# Nanobody variants against the bacterial TnpV protein

Target, TnpV: MAEQIYLTQYGLMAERHWREFLPAMVREMEANGTLMEALFEAQEITLDEMEALTRQLETEQKMTPQQAHDTAWEMIRERYILLPPEES

Starting nanobody binder, numbered sequentially: QVQLVESGGALVQPGGSLRLSCAASGFTFSKYSMRWYRQAPGKEREWVAYISRNGLYTSYEDSVKGRFTISRDDARNTVYLQMNSLKPEDTAVYYCAKPKSLSPRGFEESWGQGTQVTVSS

Co-folded model of the target and the binder:
């Protein structure tokens, strides 16, 4: 069955990172058939949090759009996408 | 306290339809994806359907594709499973479930009590 493309930048980044650094988690998700669902969810949560935090940084801290984006990414990137590597 | 309460299960004839509801409370419903599972007598619980937190991504176990539809109503804190063209093999207790956290690590779910669906031949 052809897969519909639901993943964009953050979801694709998560997939590459999880496969390289969290392979046991990926194997479990593939065995349960939940990998695409988990990737889509991580992507959508990250989009929401990035939008909210970038807006807050621009308005409350008077950052430029680029400064706000880069700062928000540093604060959010390890929450869902660039998870700390597994200990093996 | 997280609560998930399934309803709508009934005895139906093959080819019939049912709509299951899962009323949720004790958490911010709109932050979480939801799943339906089912368990037939003597079998392990199996996944049936998934809906993402924003409702834009859904997925289904192969045997129910085209017959079952998952949906959500965030204003009513409710997830639904519309089941059409029911078959005797769909007979099971149906459960809704939510992830315990937003983290992808440690996949654990909270479960409801279930609702019985019986499709008699």
């Amino acid at each position: 069955m052809a897969e519909q493309i639901y993943l964009t930048q953050y979801g694709l980044m998560a997939e590459r990172h999880w496969r390289e650094f969290l392979p046991a988690m990926v194997r479990e998700m593939e065995a349960n058939g939940t990998l695409m669902e988990a990737l889509f969810e991580a992507q959508e949560i990250t989009l929401d949090e990035m939008e909210a935090l970038t807006r807050q940084l621009e308005t409350e801290q008077k950052m430029t759009p680029q400064q706000a984006h880069d700062t928000a990414w540093e604060m959010i990137r390890e929450r869902y996408i660039l998870l700390p590597p597994e200990e093996s | 306290q997280v609560q998930l309460v399934e309803s709508g299960g009934a005895l139906v004839q093959p080819g019939g339809s049912l709509r299951l509801s899962c009323a949720a409370s004790g958490f911010t419903f709109s932050k979480y994806s939801m799943r339906w599972y089912r368990q037939a007598p003597g079998k392990e619980r199996e996944w049936v359907a998934y809906i993402s937190r924003n409702g834009l991504y859904t997925s289904y176990e192969d045997s129910v594709k085209g017959r079952f539809t998952i949906s959500r109503d965030d204003a009513r804190n409710t997830v639904y499973l519309q089941m059409n063209s029911l078959k005797p093999e769909d007979t099971a207790v149906y459960y809704c479930a939510k992830p315990k956290s937003l983290s992808p690590r440690g996949f654990e779910e909270s479960w409801g009590q279930g609702t019985q669906v019986t499709v008699s031949s």

All structures and binding outcomes here are computed predictions, not measurements.

## Trial 1: R53→P and R105→G

Relative to the starting design, R53→P with R105→G makes the nanobody a far poorer predicted binder. In CDR2, R53 lies against target I45 and forms a salt bridge with target D48, while R105 in CDR3 hydrogen-bonds to the target's P84 backbone. Neither replacement can supply these polar side-chain contacts, a plausible cause, although the variant cannot be placed reliably.

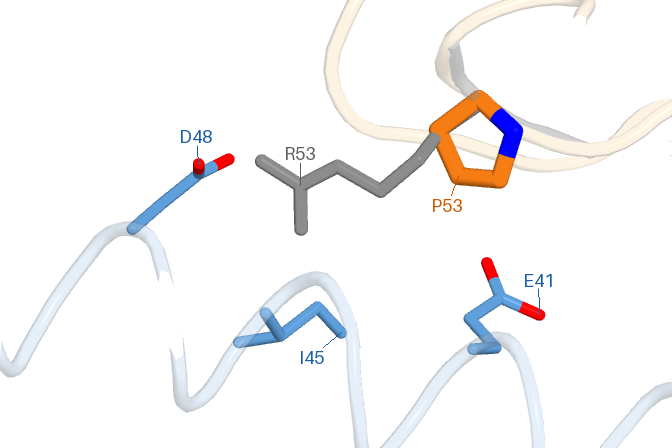
R53→P on the earlier pose near target E41, I45 and D48, with the old side chain gray, the new one orange and target residues blue. Here and below, any dashes link polar atoms that lie close in one sampled model; some don't hold up in repeat predictions, and the text doesn't count them.

## Trial 2: R35→I and Y57→F

The expected effect of R35→I with Y57→F on affinity is strongly detrimental. Isoleucine cannot keep the salt bridge from CDR1 to target E37, and phenylalanine removes the hydroxyl from a CDR2 ring resting on target Y6, M36, E37 and F40. The new geometry is uncertain, and either mutation could be responsible.

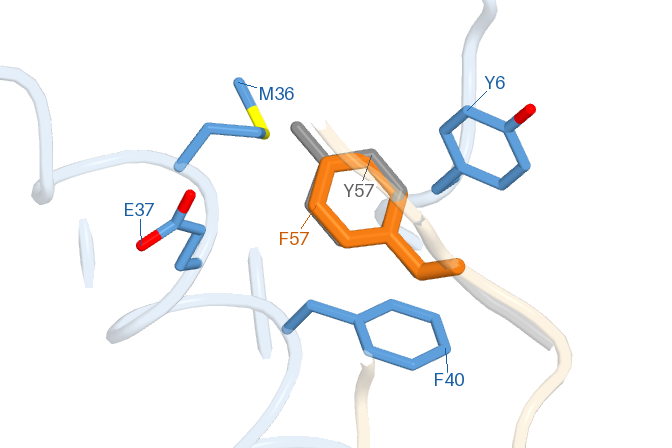
Y57→F on the earlier pose, with target Y6, M36, E37 and F40.

## Trial 3: Y50→F and R105→Y

Y50→F with R105→Y is predicted to be unfavorable for binding. Y50 in CDR2 sits against target E37, so losing its hydroxyl may suit that acidic surface less well. Replacing R105 may also cost the bond to target P84, but no dependable pose confirms either idea.

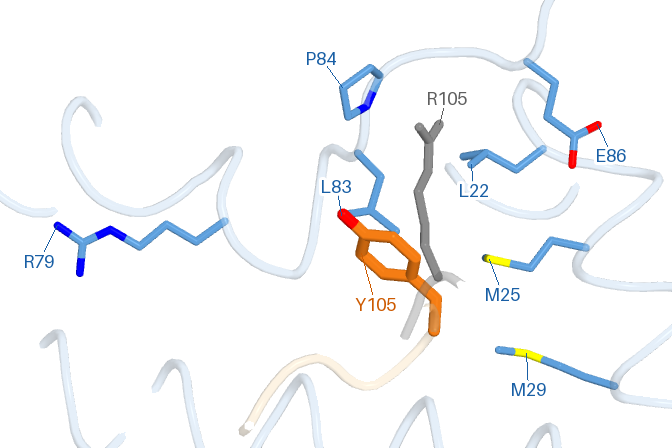
R105→Y among target L22, M25, R79, L83 and P84.

## Trial 4: R35→Y and R53→K

Given R35→Y and R53→K, the model expects greatly diminished binding. The arginines pair with target E37 and D48, respectively. Tyrosine is uncharged, and lysine keeps the charge with less reach and fewer hydrogen-bond donors. Both salt bridges may suffer, though the new contacts are unresolved.

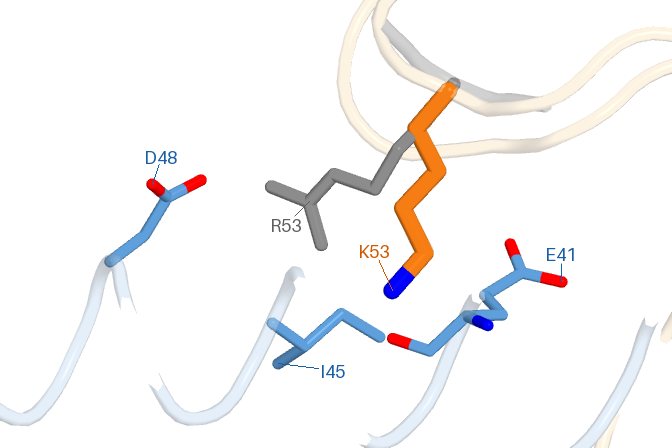
R53→K on the earlier pose, beside target E41, I45 and D48.

## Trial 5: N54→S

N54→S strengthens the predicted association with the target. This CDR2 position hydrogen-bonds to target E44 before and after, and binder R53 now also leans on E44. The smaller serine may keep the bond while making room for its neighbor. This variant replaces the starting design as the running best.

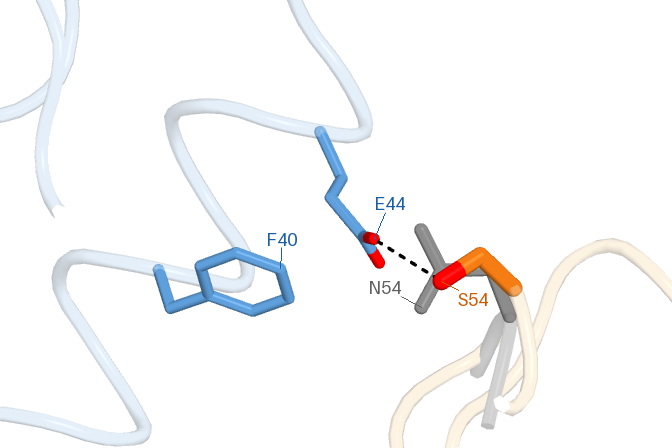
N54→S beside target F40 and E44.

## Trial 6: T58→Y and L102→M

Relative to the running best, T58→Y with L102→M gives a far poorer binder in the model. T58 in CDR2 only grazes target E3, whereas L102 in CDR3 makes a hydrophobic contact with target I45. Added bulk at 58 or the loss of leucine's branched shape could matter, but the variant has no trustworthy pose.

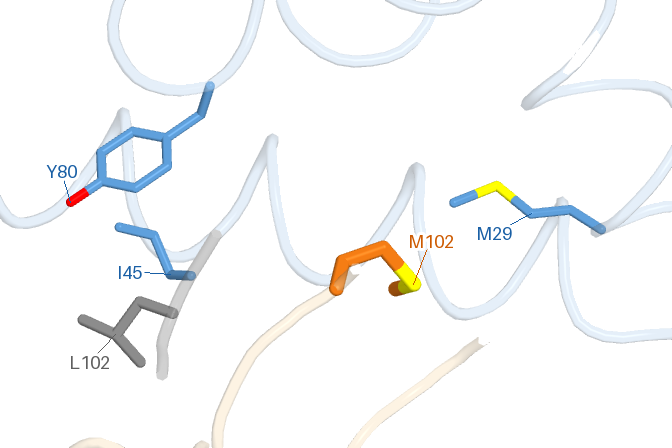
L102→M on the earlier pose, with target M29, I45 and Y80.

## Trial 7: Y57→M and T58→Y

The computed effect of Y57→M with T58→Y on affinity is beneficial. In the running best, Y57 rests on target Q4, I5, Y6 and F40. Methionine keeps Y6 and F40 and trades the others for the target's helical M36 and E37, perhaps because a flexible chain fits better between loop and helix. Binder Y58 only brushes target Y6. Both mutations are carried forward.

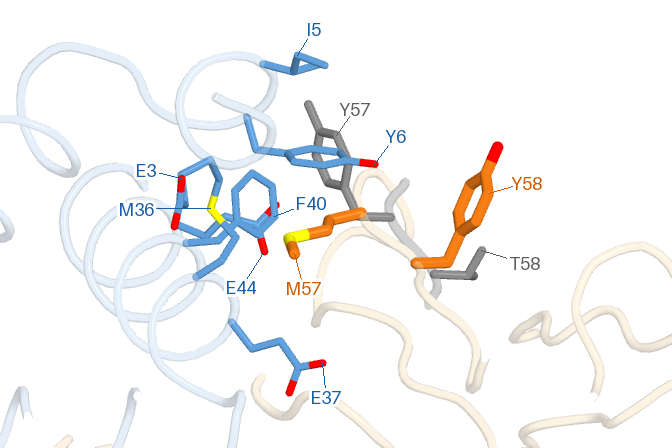
Y57→M and T58→Y with target E3, Y6, M36, E37 and F40.

## Trial 8: M57→R and E109→L

M57→R with E109→L is predicted to be roughly neutral for binding. The pose shifts, and R57 leaves methionine's site to contact target L47 and form salt bridges with target E44 and D48. Position 109 in CDR3, previously without a steady partner, skims target E37.

Binder Y50 loses its contacts with target E37 and E41, while binder R35, Y37 and W47 gain contacts with target E41, E37 and Q4, respectively. Gains and losses appear to cancel, and neither mutation is kept.

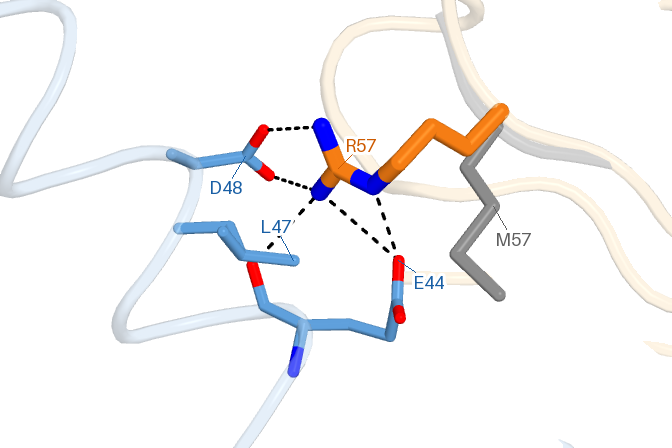
M57→R with target E44, L47 and D48, the old binder overlaid on the new pose.

## Trial 9: M57→R and R105→L

Given M57→R and R105→L, binding is expected to fall sharply. A charge replaces methionine at a largely hydrophobic site, and leucine's side chain cannot hydrogen-bond to target P84. Without a reliable pose, their contributions remain unclear.

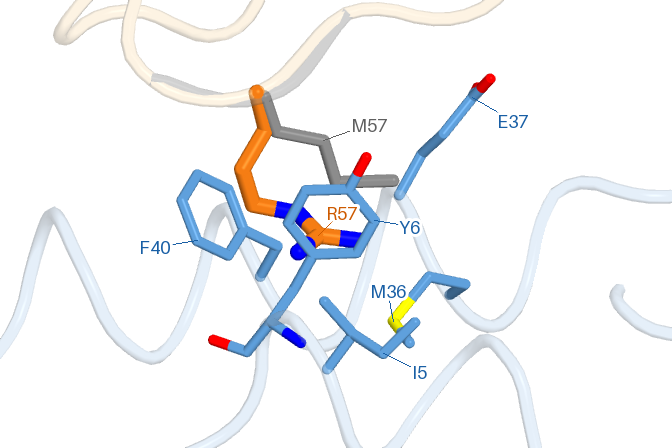
M57→R on the earlier pose, with target Y6, M36, E37 and F40.

## Trial 10: R53→N and M57→W

Relative to the running best, R53→N with M57→W greatly weakens the modelled association. Asparagine cannot form the salt bridge to target D48, and tryptophan may be too bulky between target Y6 and F40. Both explanations are tentative because the variant's placement is uncertain.

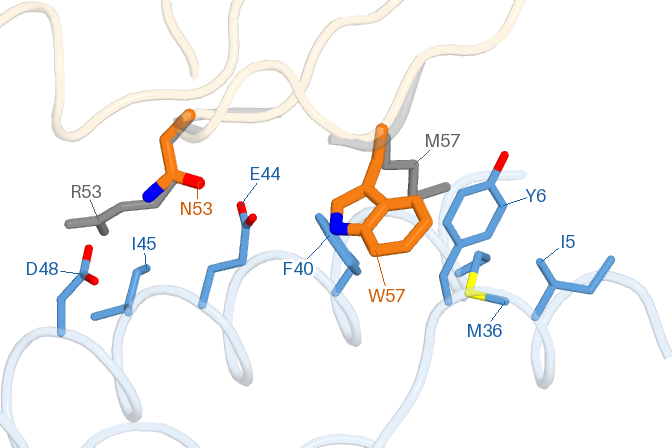
R53→N and M57→W on the earlier pose, with target Y6, F40, I45 and D48.

## Trial 11: Y50→R

Y50→R makes the nanobody a far poorer predicted binder than the running best. Tyrosine lies against target E37 and E41 and hydrogen-bonds to E41. Arginine forms a salt bridge with E37 but gives up E41. The pose shifts, bringing binder Y58 against target A2 and breaking the bond from binder S54 to target E44. The new charge pair apparently cannot offset these losses.

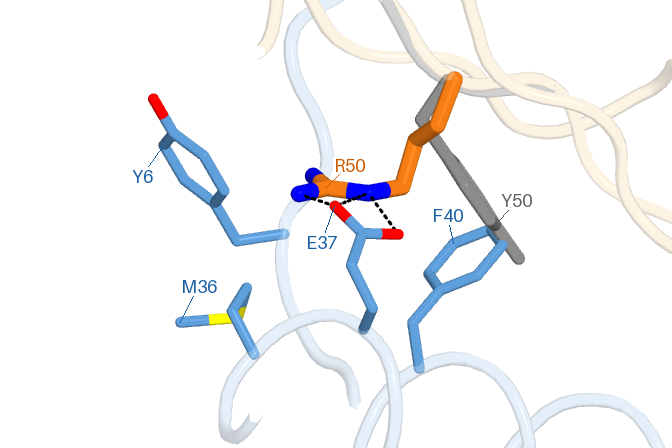
Y50→R with target Y6, M36, E37 and F40, the old binder overlaid on the new pose.

## Trial 12: S59→T and G106→D

The predicted effect of S59→T with G106→D on affinity is strongly beneficial. Threonine preserves the CDR2 hydrogen bond to target E37, and position 106 in CDR3 has no stable target contact before or after. The adjacent F107, however, now settles against target E28 and M29. A change in CDR3 conformation could explain this, but neither mutation is tested alone. Both join the running best.

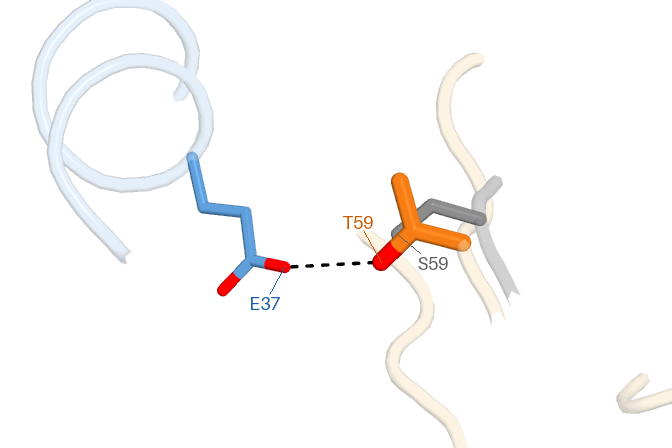
S59→T beside target E37.

## Trial 13: R53→T

R53→T is computed to be highly unfavorable for binding. Arginine extends along target E44 and I45 to pair with D48. Short, neutral threonine probably does neither, although its contacts cannot be established. This single mutation fits the earlier losses involving R53.

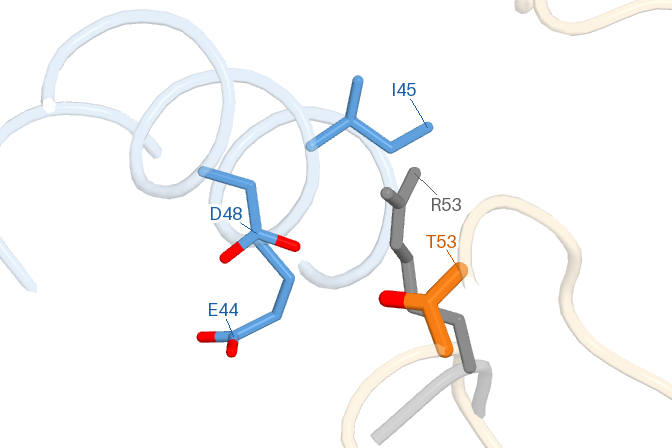
R53→T with target E44, I45 and D48.

## Trial 14: M57→Y

Given M57→Y, the model expects much weaker binding. Tyrosine hydrogen-bonds to target Y6 but exchanges target M36 and E37 for Q4 and I5. Binder S52 also loses target F40, and binder R53 and S54 lose target E44, suggesting that the ring draws CDR2 off the helix. Because Y58 stays, this trial isolates the value of methionine in this background.

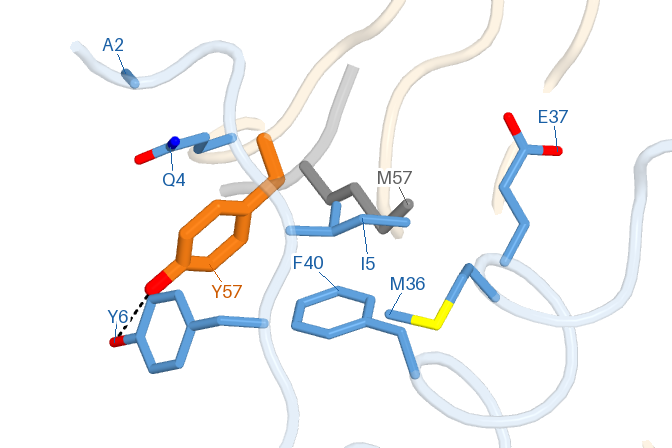
M57→Y with target Q4, I5, Y6, M36, E37 and F40.

## Trial 15: L56→G and M57→Y

Relative to the running best, L56→G with M57→Y greatly weakens the predicted association. Glycine loses leucine's light contacts with target Y6, F40 and E44, and Y57 rests only on target I5 and F40. Extra space and flexibility in CDR2 do not appear to compensate for the ring.

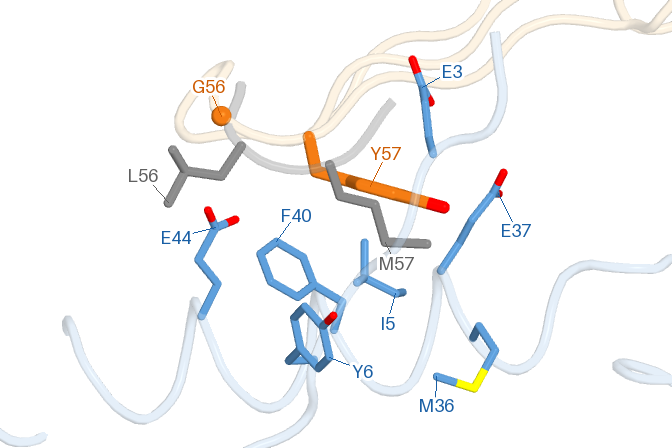
L56→G and M57→Y with target I5, Y6, F40 and E44.

## Trial 16: R53→P and M57→Y

R53→P with M57→Y yields a far poorer modelled binder than the running best. In a shifted pose, proline retains none of arginine's contacts with target E44, I45 and D48, and Y57 meets only target I5 and F40. The loss probably reflects disruption at both CDR2 positions.

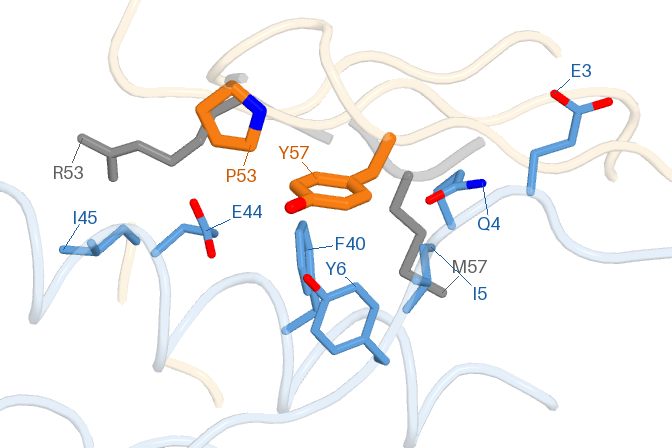
R53→P and M57→Y with target I5, F40, E44 and I45.

## Final design: N54→S, Y57→M, T58→Y, S59→T and G106→D

The overall best design comes from trial 12. Its interface is modelled with confidence, and it is predicted to bind far better than the starting design.

Final sequence: QVQLVESGGALVQPGGSLRLSCAASGFTFSKYSMRWYRQAPGKEREWVAYISRSGLMYTYEDSVKGRFTISRDDARNTVYLQMNSLKPEDTAVYYCAKPKSLSPRDFEESWGQGTQVTVSS

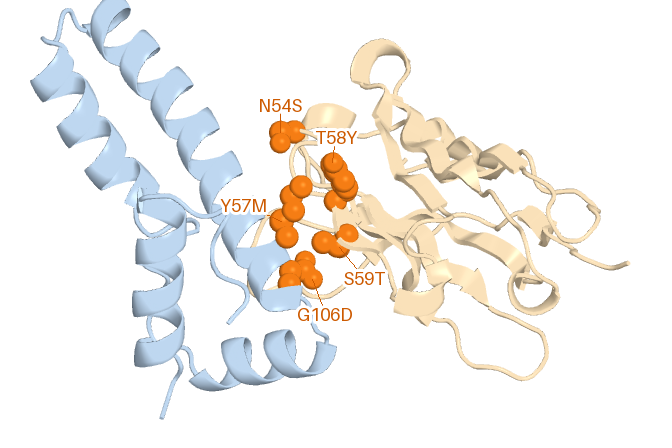
The final complex, with the target pale blue, the binder pale orange and side chains that differ from the start as orange spheres.

## What the predictions favor

The predictions favor a binder that matches TnpV's acidic helical face. Arginines at binder positions 35 and 53 pair with target E37 and D48. Hydroxyl-bearing residues supply hydrogen bonds: S33 and Y50 to target E41, S54 to target E44, and T59 to target E37.

Flexible, hydrophobic methionine suits binder position 57, against target Y6, M36 and F40. In CDR3, nonpolar L102 covers target I45, P104 meets target W18, Y80 and L83, and F107 meets target M25, E28 and M29, while R105 bonds to the target's P84 backbone. None of these CDR3 residues is tested alone.

The predictions argue against replacing R53, placing a large aromatic ring at 57, or trading Y50 for arginine. Even on this acidic surface, an added salt bridge brings no predicted gain when it displaces neighboring contacts.